# Swaps in a nanobody designed against the SNAI lectin domain

The target was the ricin B-type lectin domain of the ribosome-inactivating protein SNAI, from Sambucus nigra.

Target sequence: VEPLVTFIVGYKQMCLRENGENNFVWLEDCVLNRVQQEWALYGDGTIRVNSNRSLCVTSEDHEPSDLIVILKCEGSGNQRWVFNTNGTISNPNAKLLMDVAQRDVSLRKIILYRPTGNPNQQWITT

Starting nanobody, numbered sequentially rather than by an antibody scheme: DVQLVESGGGLVQPGGSLRLSCAASESILNMKLVAWYRQGPGEQRELVAVIFTGGNTLYADSVKGRFTISRDNAKNMVYLLMSNLRPEDTAVYYCNRNRRGPWGQGTQVTVSS

Predicted complex (target, then binder):
Amino acid sequence: VEPLVTFIVGYKQMCLRENGENNFVWLEDCVLNRVQQEWALYGDGTIRVNSNRSLCVTSEDHEPSDLIVILKCEGSGNQRWVFNTNGTISNPNAKLLMDVAQRDVSLRKIILYRPTGNPNQQWITT
Amino acid sequence: DVQLVESGGGLVQPGGSLRLSCAASESILNMKLVAWYRQGPGEQRELVAVIFTGGNTLYADSVKGRFTISRDNAKNMVYLLMSNLRPEDTAVYYCNRNRRGPWGQGTQVTVSS
Repeated sequence: VEPLVTFIVGYKQMCLRENGENNFVWLEDCVLNRVQQEWALYGDGTIRVNSNRSLCVTSEDHEPSDLIVILKCEGSGNQRWVFNTNGTISNPNAKLLMDVAQRDVSLRKIILYRPTGNPNQQWITT
Repeated sequence: DVQLVESGGGLVQPGGSLRLSCAASESILNMKLVAWYRQGPGEQRELVAVIFTGGNTLYADSVKGRFTISRDNAKNMVYLLMSNLRPEDTAVYYCNRNRRGPWGQGTQVTVSS
């Protein structure tokens, strides 16, 4: 079964981008031919870098404000994500949501955070 | 359940133009975005153009300068104006607000001399 290849659009209509293995992710202006903004959504709950599907969106510590990083896929709860119908992306083990830190895209920090209901926790695939 | 229904497809000669329509069952102002996709024979569905609630637009490189996405909020319609069509634009075109589905039937565009 092929994964769903998609862009992930968040706060201020910007797109989630990867910066290579061991680096943080952040939002930037969407560019539809930019491979760093393409994600493969797997049935096991992983969000993978489309150009290198051995790499997974990861939160290592499951603490509020934990930065989200790209690491090798290992099959752990650190890399399990749920796209919820209310527009949030959760890590169910941490019970926290993908969040644009401080509602400030210029900080280039995507974190886990408690549910707030604010727009910086809203995401959509396209 | 929001439904998006595509229409306006047809047979057109290379260099021609066609306008596709996407009719929404509820206000498009309640949607973060609406996007057009296309799927050619034996191909995966690919993103063509996006319009956000605020009016910003994005285009795939293959259609930039030739296609225009627009909307009419009063009519709950999103349009794709396709100009200077080429045979490689032949595909079933779909509109959607979420890549995860559900998907409509689409509308066939065939560019052939």

Every structure and outcome here was predicted by a model, and none was measured in the laboratory.

Round 1. The swap T53N, in the binder's CDR2, ranked higher than the starting design and became the current lead. Threonine had only grazed the target's Q13, whereas asparagine formed a hydrogen bond with it. An amide can both donate and accept such bonds, and its extra reach probably suited this glutamine.

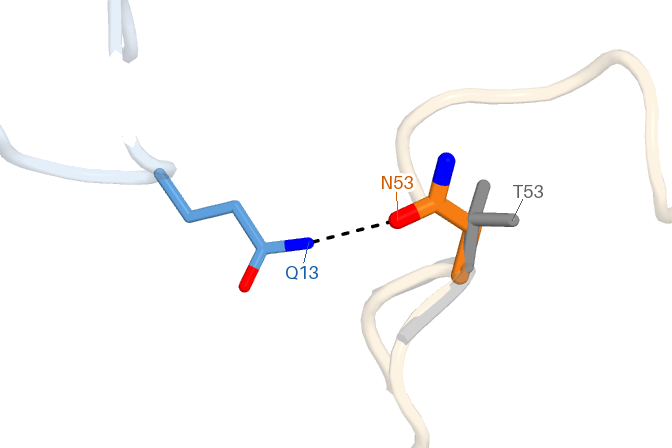
T53N is shown with the old side chain in gray, the new one in orange and the target's Q13 in blue. Only one of the repeated predictions is pictured each time, with dashes for its possible hydrogen bonds; some don't hold up in repeat predictions, and the text doesn't count them.

Round 2. With F52L and L58Y in CDR2, predicted affinity was far lower, and neither swap was kept. The binder's F52 had rested against target Q13, and its L58 against target C30 and L32. The model could not place the variant reliably, so there were no new contacts to show which swap mattered.

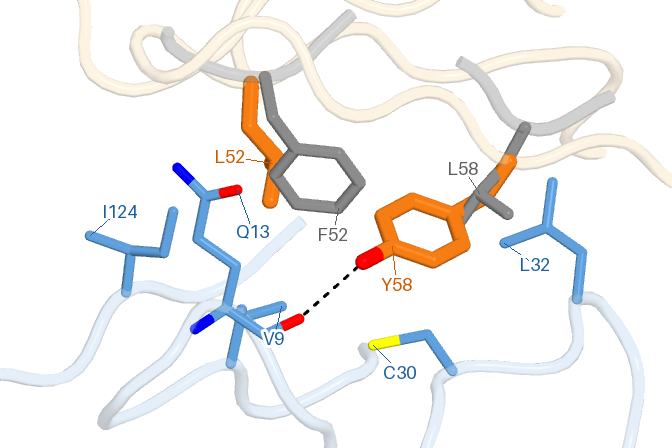
F52L and L58Y are shown with target V9, Q13, C30, L32 and I124.

Round 3. R100L, in CDR3, was predicted to be tolerated, ranking about level with the current lead, which stayed in place. Like arginine, leucine lay against target L4, F83 and T125 and hydrogen-bonded to T125 through its backbone, although binder R99 lost a bond to the backbone of target T126. This largely hydrophobic patch apparently had no need of a positive charge.

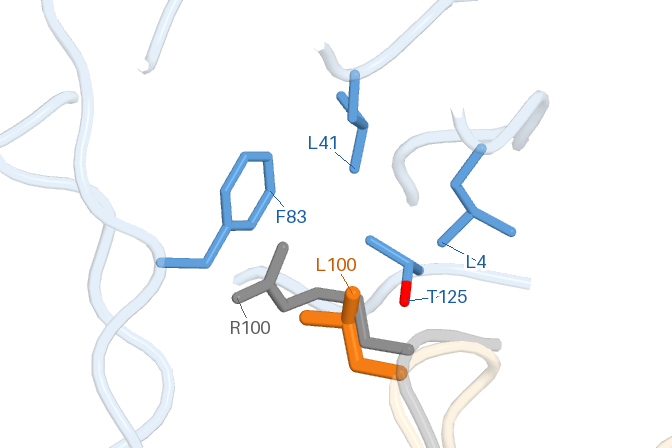
R100L is shown with target L4, L41, F83 and T125.

Round 4. R97L, also in CDR3, ranked lower and was dropped. Neither side chain did more than brush the target, yet binder L33, Y37 and L47 lost their packing against target V9, T126 and F7, respectively. Position 97 may therefore have acted indirectly, by influencing how the nanobody sat.

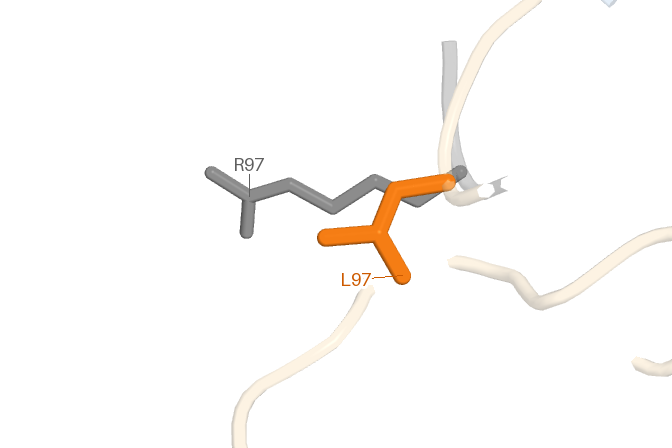
R97L is shown with no target residue near enough to draw.

Round 5. The CDR3 swap N98S was predicted to bind worse and was set aside. Serine kept a hydrogen bond to target T125 but lost asparagine's contact with target I124, perhaps because it was too short. Next door, binder R99 and R100 gave up hydrogen bonds to target T126 and T125, respectively.

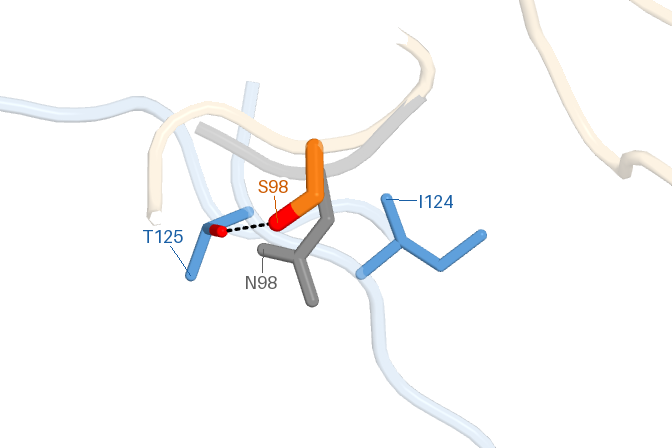
N98S is shown beside target I124 and T125.

Round 6. N53A and L58M in CDR2, with R99P in CDR3, were predicted to be severely damaging and were discarded. No dependable binding arrangement emerged. Binder R99 had lain across target L4, V5, T6, T125 and T126, with a main-chain hydrogen bond to T125. Proline lacks a backbone NH and might have disrupted that pairing. However, alanine also removed the amide that bonded to target Q13, and methionine replaced a leucine touching target C30 and L32.

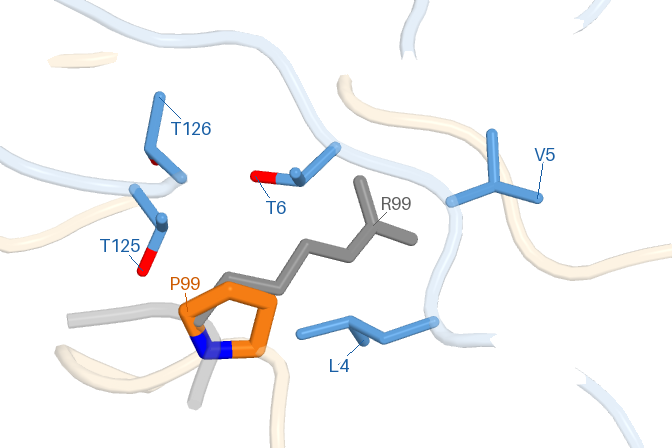
R99P is shown with target L4, V5, T6, T125 and T126.

Round 7. K32P in CDR1 and G54T in CDR2 were predicted to be advantageous, and both entered the current lead. Proline settled against target I124, which lysine had only skimmed. Threonine packed against target Q13 and hydrogen-bonded to it, where glycine had offered no side chain. These gains plausibly outweighed binder N98's lost contact with target I124, though neither swap was tried alone.

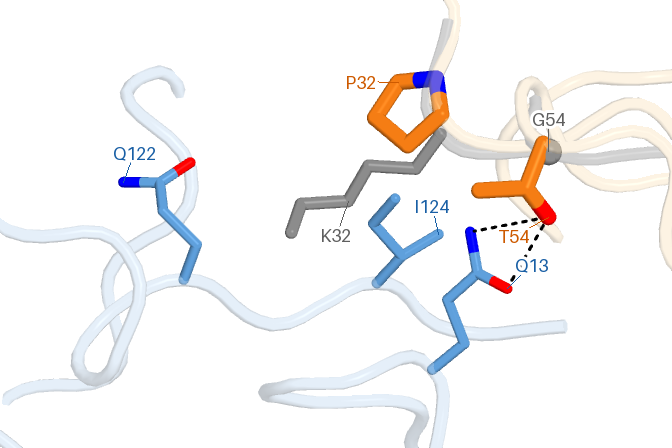
K32P and G54T are shown with target Q13, Q122 and I124.

Round 8. L33G in CDR1, Y59D in CDR2 and R97K in CDR3 ranked far lower, leaving the current lead unchanged. Binder L33 had covered target V9, I124 and T126, while glycine scarcely reached I124. Positions 59 and 97 remained peripheral. Binder F52 gained target V9, but L47 lost target F7 and R100 lost its hold on target T125. Removing the hydrophobic leucine was a plausible, unproven cause.

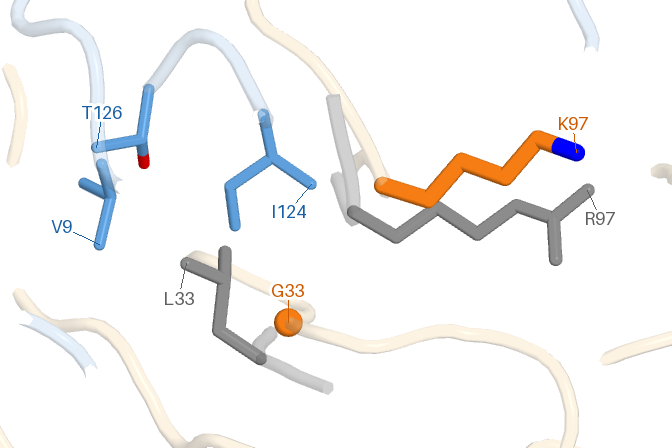
L33G and R97K are shown with target V9, I124 and T126.

Round 9. The CDR3 swaps R97K, N98D and R100L gave higher predicted affinity, and all were carried forward. Aspartate kept the hydrogen bond to target T125, added a bond to its backbone and packed against target I124. Leucine extended the contact from target F83 and T125 to L4 and L41, while lysine stayed marginal. Since R100L alone had been neutral, aspartate's ability to accept hydrogen bonds was a tempting explanation, but the gain belonged to the combination.

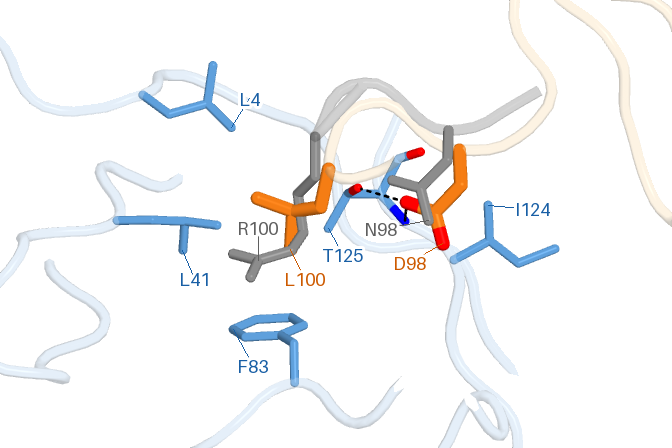
N98D and R100L are shown with target L4, L41, F83, I124 and T125.

Round 10. L33V, F52M and L100F, one in each CDR, made the design much less likely to bind, by the model, and were rejected. The shorter valine kept target V9 but lost I124 and T126. Methionine touched target C30 as well as Q13. Phenylalanine kept leucine's neighbors but lost the backbone hydrogen bond to target T125, and binder D98 and R99 also shed contacts. Staying hydrophobic was apparently not enough when the shapes changed.

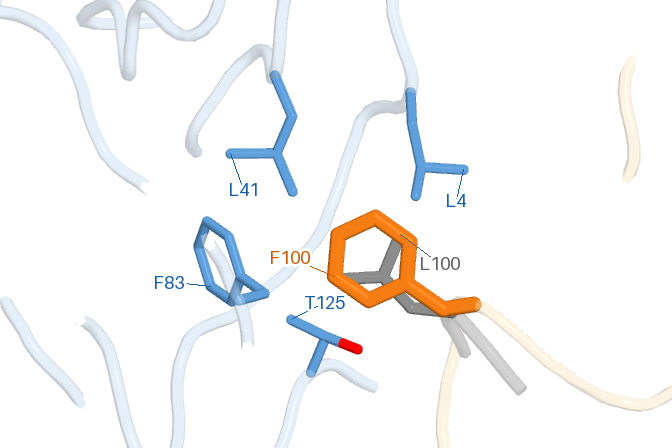
L100F is shown with target L4, L41, F83 and T125.

Round 11. F52Y, in CDR2, was predicted to bind worse, so phenylalanine stayed. Tyrosine still lay against target Q13 and added a hydrogen bond to its backbone, while binder L100 lost contact with target L41. The new bond may not have repaid the cost of taking a hydroxyl out of water.

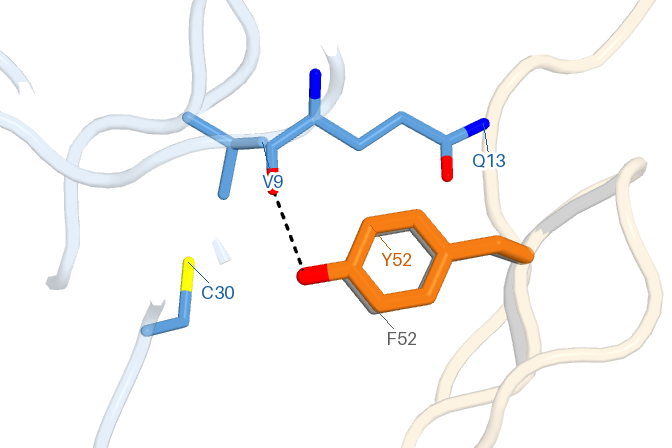
F52Y is shown with target V9, Q13 and C30.

Round 12. A35I in CDR1, N56S in CDR2 and D98N in CDR3 ranked far lower and were not adopted. Isoleucine pressed against target T126, but binder Y37 lost its hydrogen bond there, possibly through crowding. Asparagine gave up aspartate's bonds to target T125 and hardly met I124. Position 56 had no lasting contact either way, and binder L47 and R99 also lost interactions.

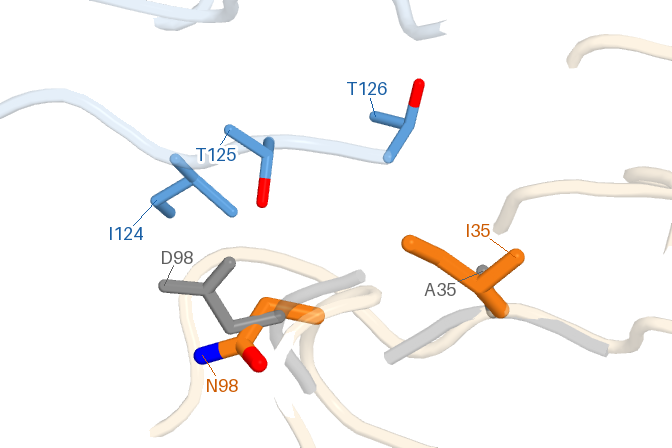
A35I and D98N are shown with target I124, T125 and T126.

Round 13. T54L in CDR2 with R99E in CDR3 was predicted to be highly damaging, and the current lead stood. The model found no convincing placement for the variant. Leucine could not reproduce threonine's side-chain hydrogen bonding at target Q13, and glutamate reversed the charge of a residue that had bonded to the backbone of target V5 and T126. Either could have contributed.

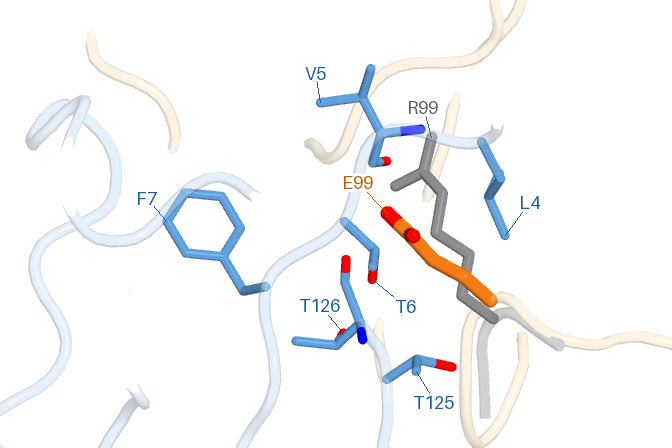
R99E, laid onto the earlier design's pose, is shown with target L4, V5, T6, F7, T125 and T126.

Round 14. Predicted affinity was much lower with P32L and L33V in CDR1 and D98E in CDR3, and none was retained. Leucine lost proline's contact with target I124, while valine held I124 but lost target V9 and T126. Glutamate kept aspartate's charge without its hydrogen bonds to target T125, hinting that length mattered. A new contact between binder V50 and target L32 did not compensate.

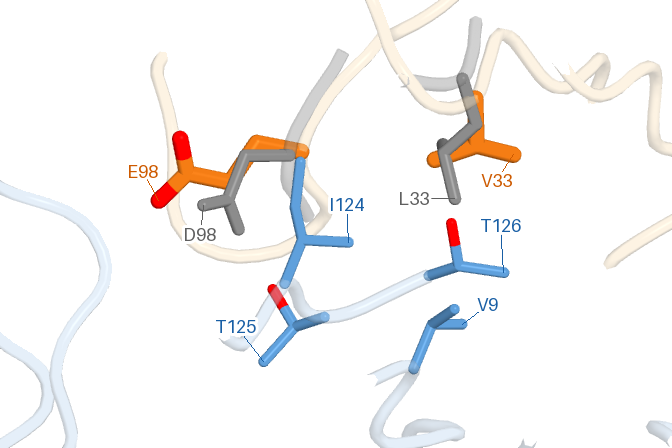
L33V and D98E are shown with target V9, I124, T125 and T126.

Round 15. M31I in CDR1 and G101A in CDR3 made binding more likely, by the model, and joined the current lead. Neither position held a stable contact before or after, and binder L100 lost its contact with target L41. The contacts did not explain this result, although an effect on loop shape was conceivable.

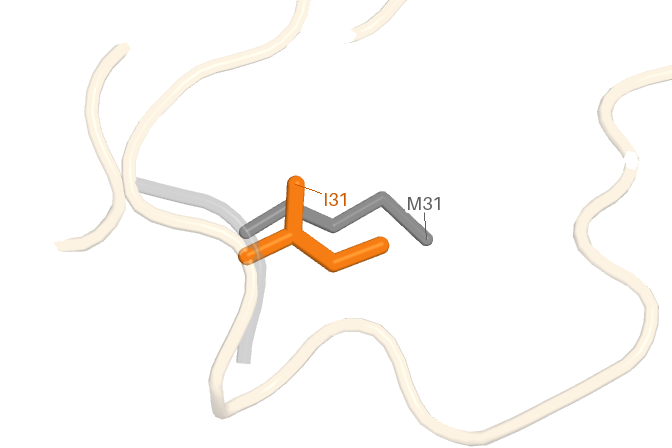
M31I is shown with no target residue near enough to draw.

Round 16. On its own, the CDR1 swap P32L ranked lower, and proline remained. Leucine touched target Q13 as well as I124, and binder L33 gained contact with target T126, so lost packing was not the explanation. Proline's rigid ring may have helped to hold the loop in a useful shape.

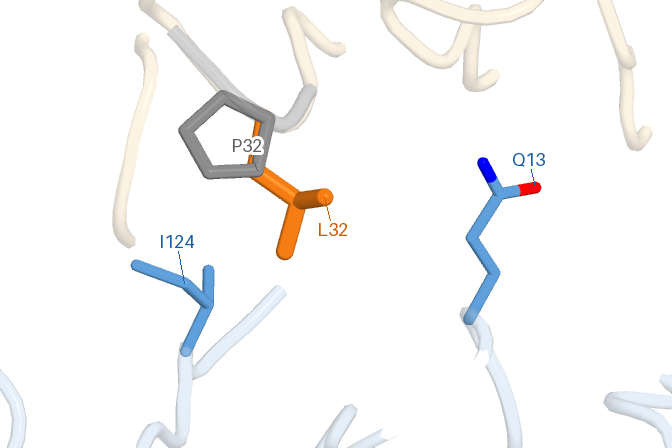
P32L is shown beside target Q13 and I124.

Round 17. F52T in CDR2 and R99Q in CDR3 were predicted to bind worse together and were left behind. Threonine hydrogen-bonded to target Q13, as did the backbone of binder P32. Glutamine preserved arginine's bonds to target T125 and T126 and added others to V5 and T6. Those additions did not account for the decline, which might have reflected losing the aromatic ring, the long charged side chain, or both.

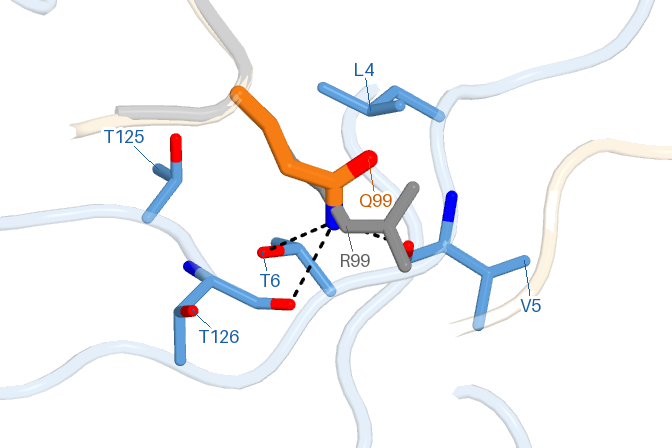
R99Q is shown with target L4, V5, T6, T125 and T126.

Round 18. T54I in CDR2 and L100I in CDR3 ranked far below the current lead and were dropped. At position 54, isoleucine still touched target Q13 but had no hydroxyl to bond with it. At position 100, it kept target F83 and the backbone bond to T125 but no longer packed against L4 or T125. Branching closer to the backbone may have fitted this patch poorly, although the two effects could not be separated.

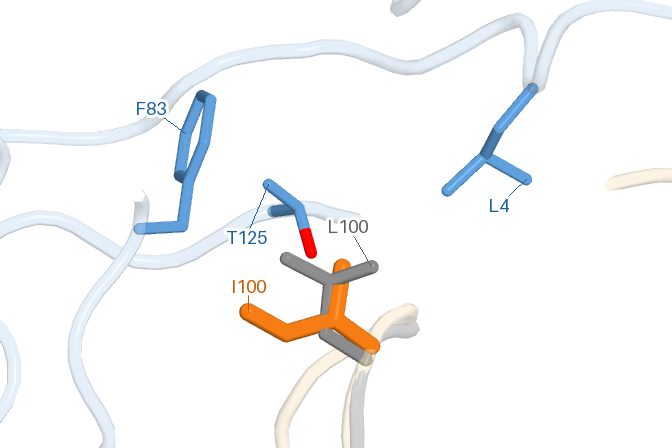
L100I is shown with target L4, F83 and T125.

Round 19. With T54K in CDR2 and R99P in CDR3, the design was predicted to bind far worse, and the current lead was unchanged. Threonine had bonded to target Q13, and arginine to target T125 and T126, but the variant could not be positioned with confidence. This echoed round 6 and cast suspicion on proline at 99, which was never tried alone.

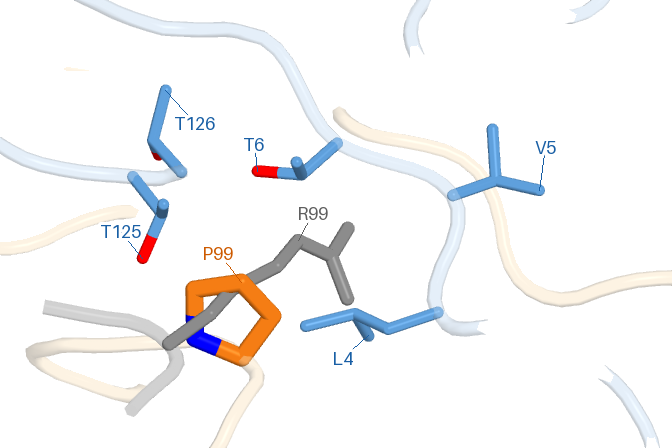
R99P is shown with target L4, V5, T6, T125 and T126.

The best design overall came from round 15 and carried M31I, K32P, T53N, G54T, R97K, N98D, R100L and G101A. It ranked far higher than the start, and its interface was predicted with confidence.

Final sequence: DVQLVESGGGLVQPGGSLRLSCAASESILNIPLVAWYRQGPGEQRELVAVIFNTGNTLYADSVKGRFTISRDNAKNMVYLLMSNLRPEDTAVYYCNKDRLAPWGQGTQVTVSS

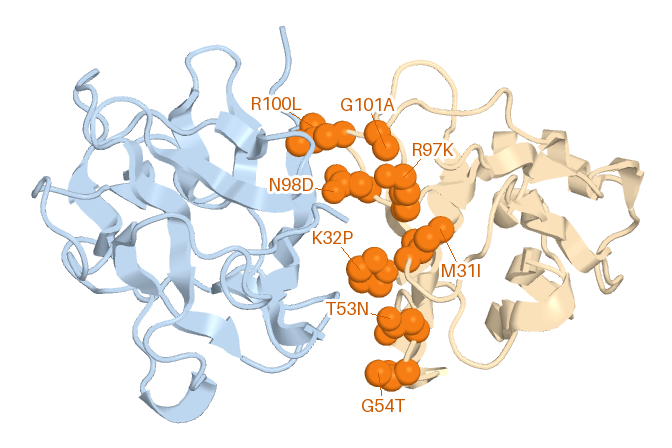
The whole final complex is shown with the target in pale blue, the binder in pale orange and the side chains that differ from the start as orange spheres.

Against this target, the predictions favored a CDR3 that combined hydrogen bonds to the end of the target's chain with hydrophobic packing beside it. That meant a short acceptor, D98, at target I124 and T125; a long arginine, R99, spanning target L4, T6, T125 and T126 and pairing backbones with T125; and a side chain at 100 that covered target L4 and F83, where leucine and arginine performed similarly.

Around target Q13, they favored the aromatic F52 with the small hydrogen-bonding residues N53 and T54. In CDR1, the rigid P32 met target I124, and the hydrophobic L33 covered target V9 and I124. Binder L58 rested on target L32. The framework contributed too, though it was never varied: Y37 bonded to target T126, Q44 to the backbone of target P3 and D61 to target N33, while L47 lay against target F7, L32 and T126.

Single swaps in the binder argued against leucine at 32 or 97, tyrosine at 52 and serine at 98. Combined swaps warned, less conclusively, against shrinking L33, enlarging A35, removing the hydroxyl at 54, lengthening D98, placing proline or glutamate at 99, and placing phenylalanine or isoleucine at 100. Extra contacts alone did not ensure higher predicted affinity, and the predictions generally favored keeping the close packing and the hydrogen bonds to target Q13 and T125 intact together.